User: The target is a DUF465 domain-containing protein from Nitrososphaerota.

Target sequence: MSEMIIEKLLEKRDLYLNTLKHIEFQLVTEPTDEEIIEIKKTQALTIEELKKIEQEISFLTSKKSS

Starting antibody Fv, numbered sequentially along each chain: VH: QVQLVQSGAEVKKPGSSVKVSCKASGGTFSSNGISWVRQAPGQGLEWMGWIVPKNGLTNYAQKFQGRVIITADESSNTAYMELNSLKSEDTAVYYCAKAEKLYSKDSPKRSDFILAIWGQGTMVTVSS VL: DIVLTQTPLSLPVSLGDQASISCRSSQSLEDLPIPLQFHWYLQKPGQSPKLLIYKVSNRFSGVPDRFSGSGSGTDFTLKISRVEAEDLGVYFCSQDLGFAITTFGAGTKLELK

Advisor: Every structure and effect described here comes from a computed model of the interface, not from measurement.

User: The first design pairs heavy p.Ser111Arg with heavy p.Phe113Met, both in CDR-H3. Ser111 grazes target Gln26 and Glu35, and Phe113 rests against target Phe25 and Thr29. What happens?

Advisor: Predicted binding is unchanged. Arg111 hydrogen-bonds to target Gln26 and Thr29 and forms a salt bridge with Glu35, but heavy Lys101 loses its own bridge to that glutamate. Met113 keeps only target Phe25. Gains and losses may cancel, and the starting design stays.

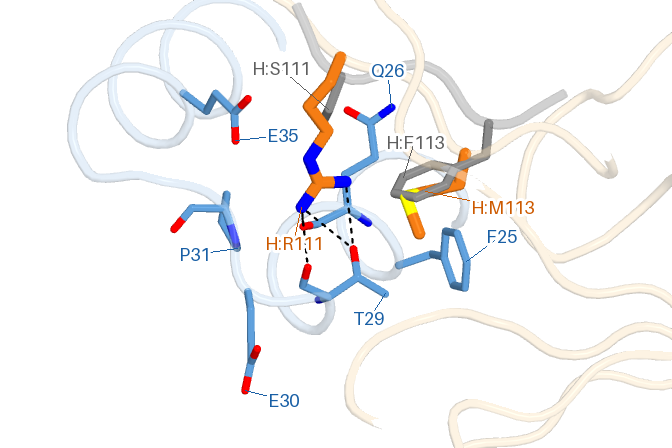
Heavy p.Ser111Arg and p.Phe113Met near target Phe25, Gln26, Thr29 and Glu35, with old side chains gray, new ones orange and target residues blue. In every panel, a dashed line is a polar contact in that particular model; the text counts only contacts that most of the models share.

User: What about heavy p.Asn32Ser and p.Gly33Ala in CDR-H1, where neither residue steadily contacts the target?

Advisor: The pair is predicted to be tolerated, without benefit, and is not kept. Ser32 brushes target Thr29, Ala33 meets Phe25, and heavy Ser31 gains a hydrogen bond to target Glu30. These small additions apparently count for little.

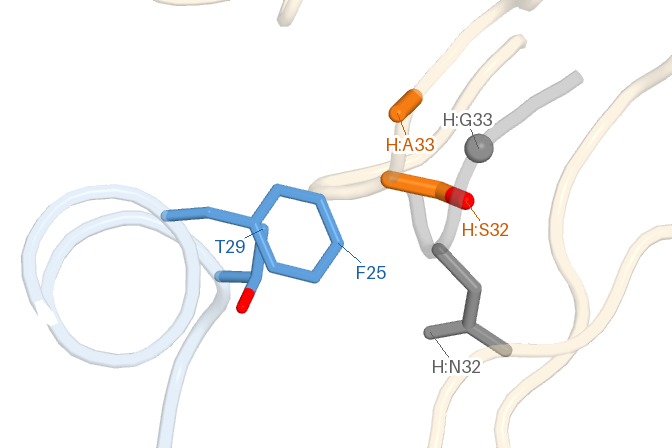
Heavy p.Gly33Ala and p.Asn32Ser beside target Phe25 and Thr29.

User: Next are light p.Leu97Asp and p.Phe99Ala in CDR-L3. Leu97 lies against target Asn18 and Thr19, Phe99 against Phe25, and both have backbone hydrogen bonds with target His22.

Advisor: The modelled interaction holds level, so the starting design remains. Both bonds to His22 go: Asp97 only skims target Leu15 and Asn18, and Ala99 touches Asn18. New hydrogen bonds from heavy Lys101 and Arg110 around target Gln26 and Thr29 may compensate.

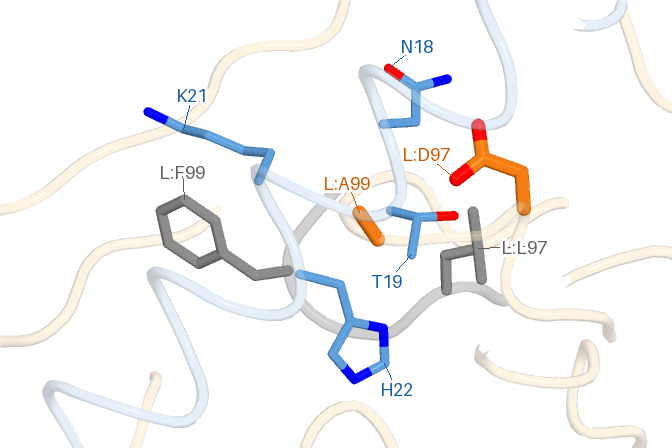
Light p.Leu97Asp and p.Phe99Ala near target Asn18, Thr19, Lys21 and His22, with the old binder laid onto the new pose.

User: How do heavy p.Asn59Glu and p.Ser111Tyr fare? Asn59, in CDR-H2, sits against target Lys21, and Ser111 is just within reach of target Gln26 and Glu35.

Advisor: Predicted binding stays about the same, and neither is kept. Glu59 forms a salt bridge with Lys21, and Tyr111 contacts Gln26 and Glu35, with a backbone hydrogen bond to the former. Light Ala100 loses target Asn18. Exposed salt bridges often add little, because water already satisfies both charges.

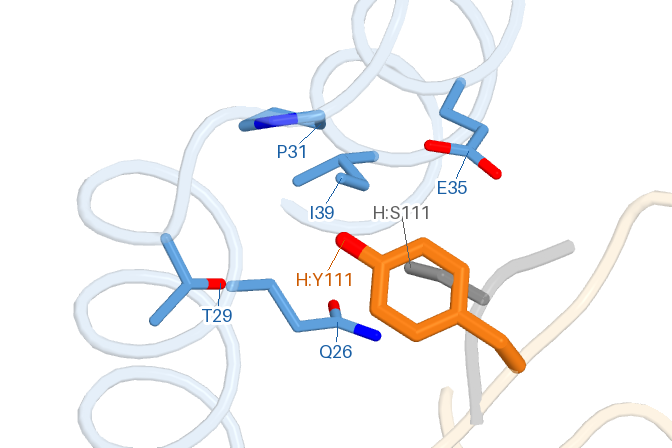
Heavy p.Ser111Tyr among target Gln26, Thr29, Pro31 and Glu35.

User: And light p.Pro33Leu with p.Leu97Gln? Pro33, in CDR-L1, touches target Tyr16, Leu45 and Thr46, while Leu97 meets target Asn18, Thr19 and His22.

Advisor: Both are predicted to be tolerated, but the starting design stands. Leu33 covers the same patch as proline, and Gln97 hydrogen-bonds to target Thr19 and the Leu15 backbone. Position 97 seems able to trade nonpolar contact for polar bonds.

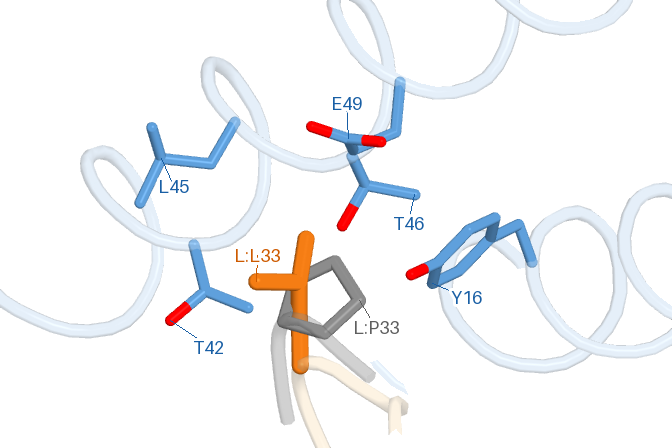
Light p.Pro33Leu facing target Tyr16, Leu45 and Thr46.

User: Now heavy p.Asn32Ser comes with light p.Ile34Leu. Asn32 has no stable partner, and Ile34 nestles against target Thr19, Ile23 and Thr42.

Advisor: Predicted binding is improved, making this the best design so far. Leu34 keeps Thr19 and turns toward target His22, while Ser32 grazes Thr29. Leucine branches farther from the backbone, which may fit this spot better. The serine brought no gain alongside heavy p.Gly33Ala, but neither mutation is tested alone.

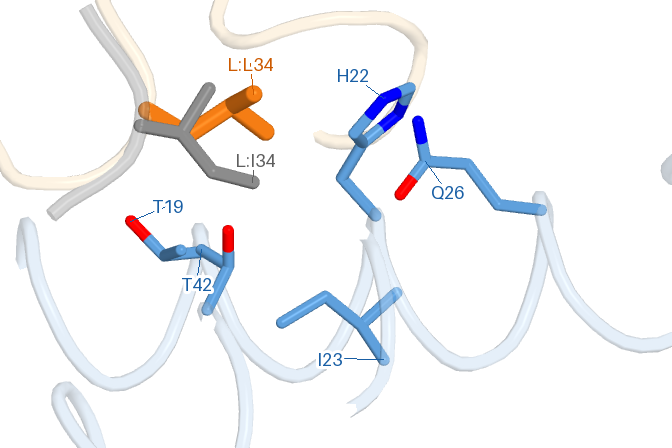
Light p.Ile34Leu near target Thr19, His22, Ile23 and Thr42.

User: On that background, what do heavy p.Asp112Thr and light p.Phe99Trp do? Asp112 makes no lasting target contact, and Phe99 has its backbone bond with target His22 and its contact with Phe25.

Advisor: The modelled interaction gets weaker, so both are dropped. Trp99 keeps Phe25 but loses the His22 bond, and light Ala100 leaves target Asn18. The larger ring may displace the loop, though Thr112, also away from the target, could act indirectly.

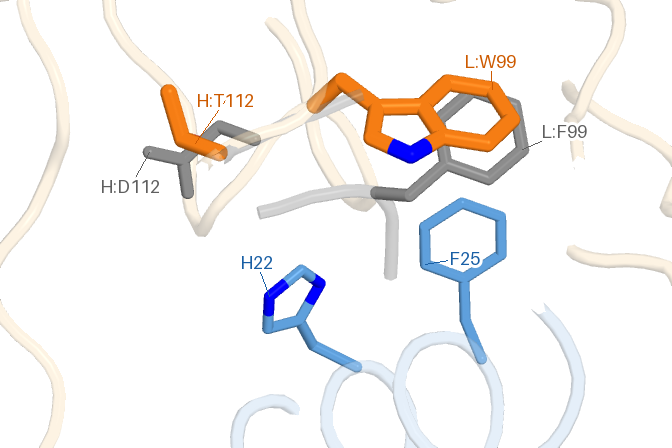
Light p.Phe99Trp and heavy p.Asp112Thr, with target His22 and Phe25.

User: What about heavy p.Leu57Pro with light p.Phe99Leu? Leu57, in CDR-H2, leans on target Glu24, and Phe99 engages target His22 and Phe25.

Advisor: This combination is predicted to be damaging and is set aside. Pro57 shifts to target Phe25 and Val28, and Leu99 retains both partners, but heavy Phe113 loses Phe25. Proline may constrain its loop, or leucine may replace the aromatic ring poorly.

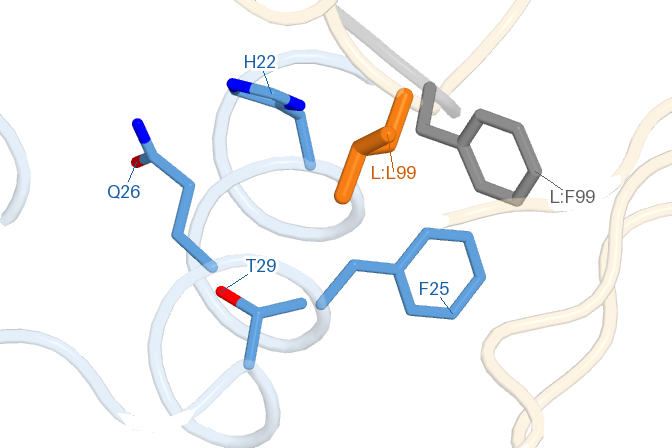
Light p.Phe99Leu near target His22, Phe25, Gln26 and Thr29.

User: Suppose light p.Phe99Leu is paired with heavy p.Asn59Leu, changing the residue beside target Lys21 as well as the one at His22 and Phe25.

Advisor: Predicted binding is reduced, and the best design so far stands. Leu59 hardly reaches Lys21, and Leu99 keeps only a faint contact with His22. Leucine offers no polar partner for a lysine, which may matter, but either mutation could be responsible.

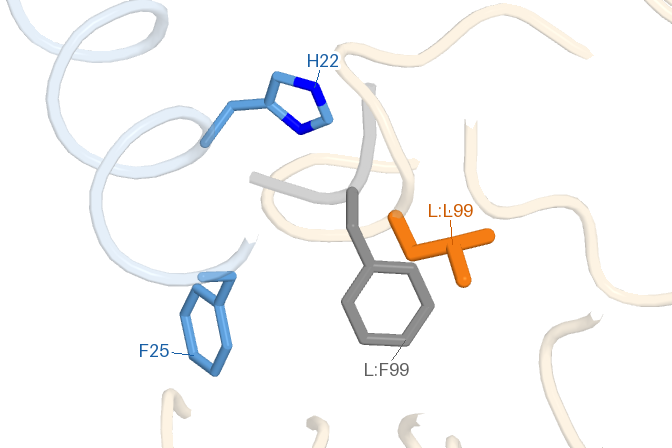
Light p.Phe99Leu beside target His22 and Phe25.

User: Next come heavy p.Lys109Ser and light p.Ala100Ser. Lys109 skims target Glu34 and Glu35, and Ala100 touches target Asn18 and His22.

Advisor: The pair is predicted to be advantageous, and both are carried forward. Ser109 settles against Glu34, while Ser100 has no steady target contact. Light Pro33 gains target Leu45, and light Phe99 swaps its hydrogen bond with His22 for packing. These mixed shifts do not clearly explain the gain.

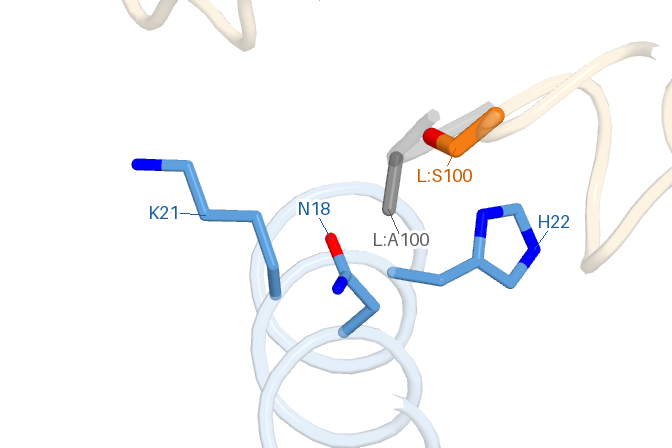
Light p.Ala100Ser near target Asn18, Lys21 and His22.

User: What follows from heavy p.Val52Ile and p.Asn59Tyr? Val52 contacts target Phe25, and Asn59 target Lys21.

Advisor: The modelled interaction gets much weaker, and neither is kept. Both new residues retain their partners, but heavy Trp50 loses its contact with Lys21 and heavy Thr58 its backbone hydrogen bond there. The added bulk probably disturbs how CDR-H2 fits around that lysine.

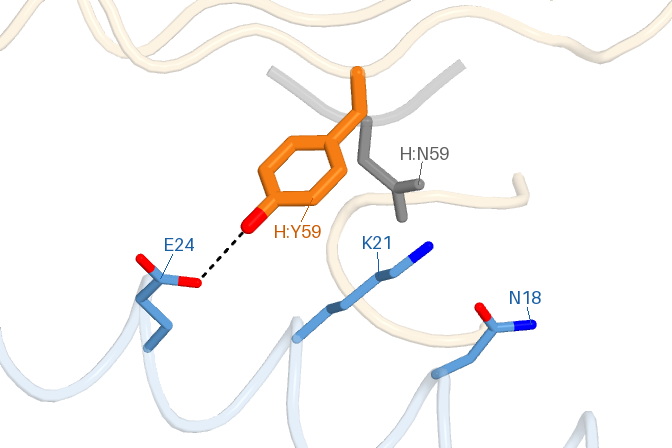
Heavy p.Asn59Tyr near target Asn18, Lys21 and Glu24.

User: And heavy p.Phe113Leu with light p.Gly98Arg? Phe113 rests on target Phe25, and Gly98 has a backbone hydrogen bond with target His22.

Advisor: Predicted binding is sharply reduced, so both are discarded. The complex cannot be placed reliably, leaving the new contacts unknown. Arginine may not fit where glycine approaches the helix so closely, although the leucine could contribute too.

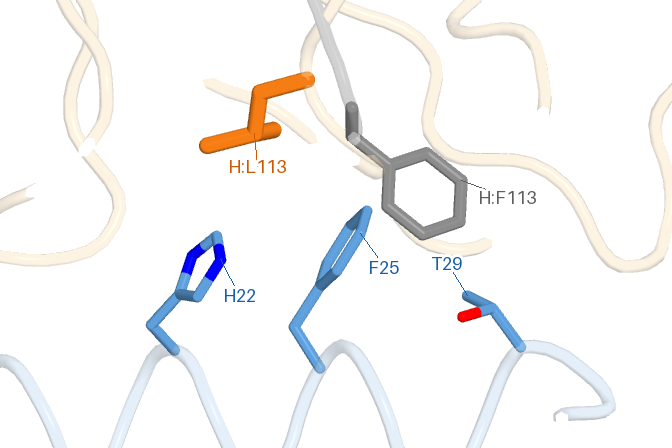
Heavy p.Phe113Leu with target His22, Phe25 and Thr29.

User: How about light p.Leu34Ile and p.Phe99Tyr? Leu34 touches target Thr19 and His22, and Phe99 touches target His22 and Phe25.

Advisor: These are predicted to be damaging and are not adopted. Ile34 contacts target Thr19 and Thr42, and Tyr99 keeps Phe25, but both let go of His22. Light Pro33 also loses target Leu45, and light Leu97 loses Thr19. Uncovering the histidine is a plausible cause.

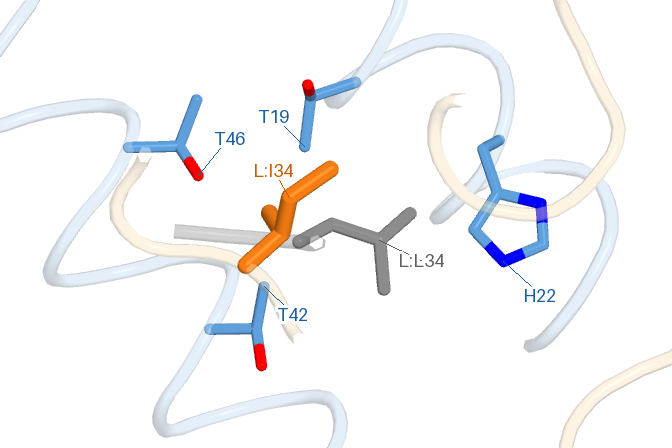
Light p.Leu34Ile among target Thr19, His22, Thr42 and Thr46.

User: Now take heavy p.Ser109Gln and p.Phe113Trp. Ser109 lies against target Glu34, and Phe113 against target Phe25.

Advisor: The modelled interaction gets stronger, and this becomes the best design so far. Trp113 spans target His22, Phe25 and Thr29, along one face of the helix, whereas Gln109 only brushes Glu35. The broader ring is the likelier contributor, though the two mutations are not separated.

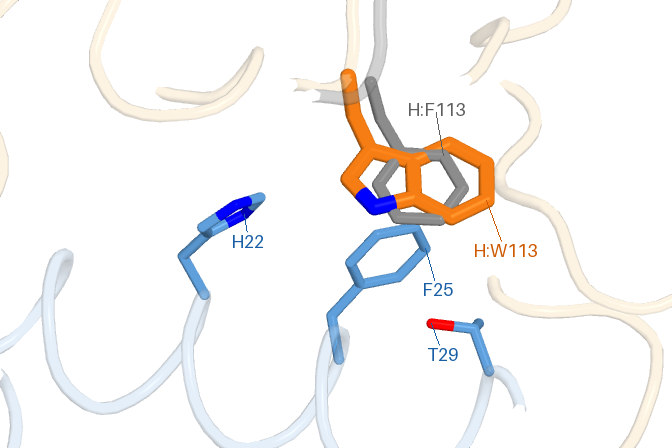
Heavy p.Phe113Trp against target His22, Phe25 and Thr29.

User: What of heavy p.Ser111His and light p.Ile101Leu? Ser111 now hydrogen-bonds to target Glu35, and Ile101 touches target Asn18.

Advisor: Predicted binding is improved, and both are retained. Leu101 keeps Asn18 and extends to target Leu15, while His111 gives up the hydrogen bond and merely grazes Glu35. Added nonpolar contact between the leucines may account for the gain.

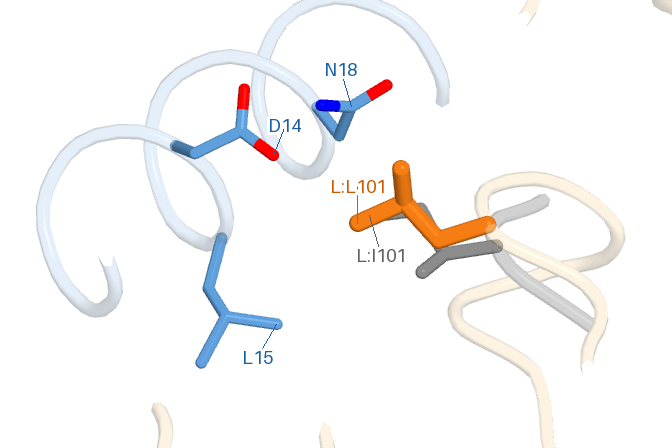
Light p.Ile101Leu near target Asp14, Leu15 and Asn18.

User: Consider heavy p.Leu57Phe with light p.Ser100Gly. Leu57 now lies across target Lys21, Glu24 and Phe25, and Ser100 just reaches target Asn18.

Advisor: This design is predicted to be severely damaging to the interaction and is dropped. Phe57 only skims Glu24, and Gly100 has no steady contact. Heavy Trp50, Thr58 and Asn59 all lose target Lys21, despite some gains elsewhere. The rigid ring may push CDR-H2 away, and glycine could loosen CDR-L3.

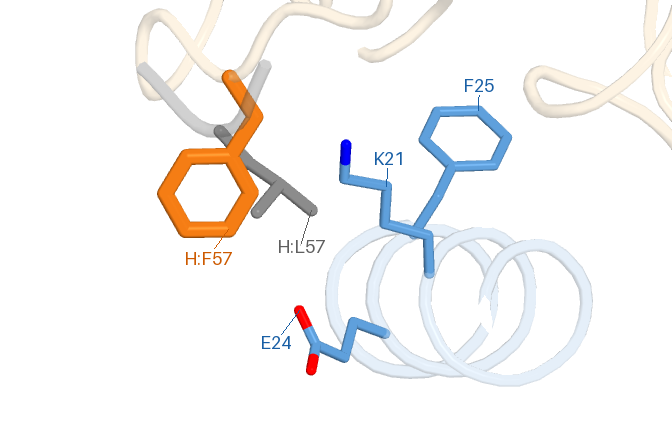
Heavy p.Leu57Phe beside target Lys21, Glu24 and Phe25.

User: And heavy p.Arg110Lys with p.His111Lys? Arg110 has no regular target partner, and His111 lightly touches target Glu35.

Advisor: Predicted binding is unchanged, so neither is kept. The lysines make no steady target contact, and heavy Ser31 picks up target Glu30. Positive charge near an acidic patch seems insufficient by itself.

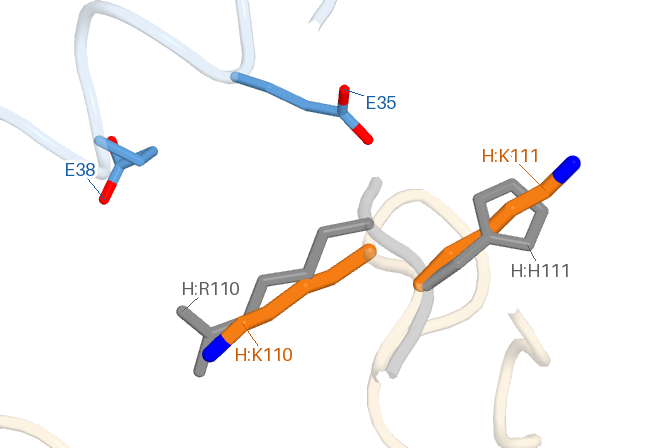
Heavy p.His111Lys and p.Arg110Lys, with target Glu35 and Glu38.

User: Which design is best overall?

Advisor: It combines heavy p.Asn32Ser, p.Lys109Gln, p.Ser111His and p.Phe113Trp with light p.Ile34Leu, p.Ala100Ser and p.Ile101Leu. Its predicted binding is greatly improved over the start, and its interface is modelled with confidence.

Final sequence: VH: QVQLVQSGAEVKKPGSSVKVSCKASGGTFSSSGISWVRQAPGQGLEWMGWIVPKNGLTNYAQKFQGRVIITADESSNTAYMELNSLKSEDTAVYYCAKAEKLYSKDSPQRHDWILAIWGQGTMVTVSS VL: DIVLTQTPLSLPVSLGDQASISCRSSQSLEDLPLPLQFHWYLQKPGQSPKLLIYKVSNRFSGVPDRFSGSGSGTDFTLKISRVEAEDLGVYFCSQDLGFSLTTFGAGTKLELK

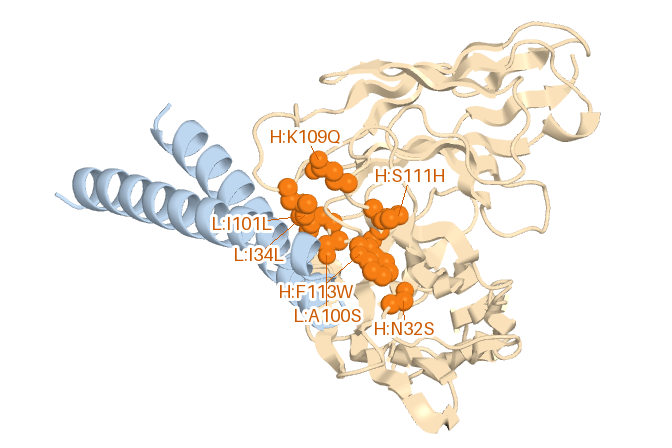
The whole final complex, with the target pale blue, the binder pale orange and side chains that differ from the start as orange spheres.

User: So what does this target want from a binder?

Advisor: The predictions favor close, largely nonpolar coverage of the helix from target Leu15 to Thr29, although paired mutations leave individual credit uncertain. Target His22 and Phe25 are central, served by a broad aromatic at heavy 113, phenylalanine at light 99, leucine at light 34 and valine at heavy 52. Light Leu97 and Leu101 cover target Leu15 and Asn18, and light Pro33 meets target Tyr16, Leu45 and Thr46.

Around target Lys21, the predictions favor keeping heavy Trp50, Leu57 and Thr58, with a modest polar residue at heavy 59. Heavy Lys54 and Lys101 supply salt bridges to target Glu30 and Glu35, but designs adding further bridges show no predicted gain.

They argue against extra bulk in CDR-H2, proline at heavy 57, and arginine for light Gly98 together with leucine at heavy 113. Tryptophan, tyrosine and leucine at light 99 appear only in designs with reduced predicted binding, though alanine is tolerated in one where contacts rearrange.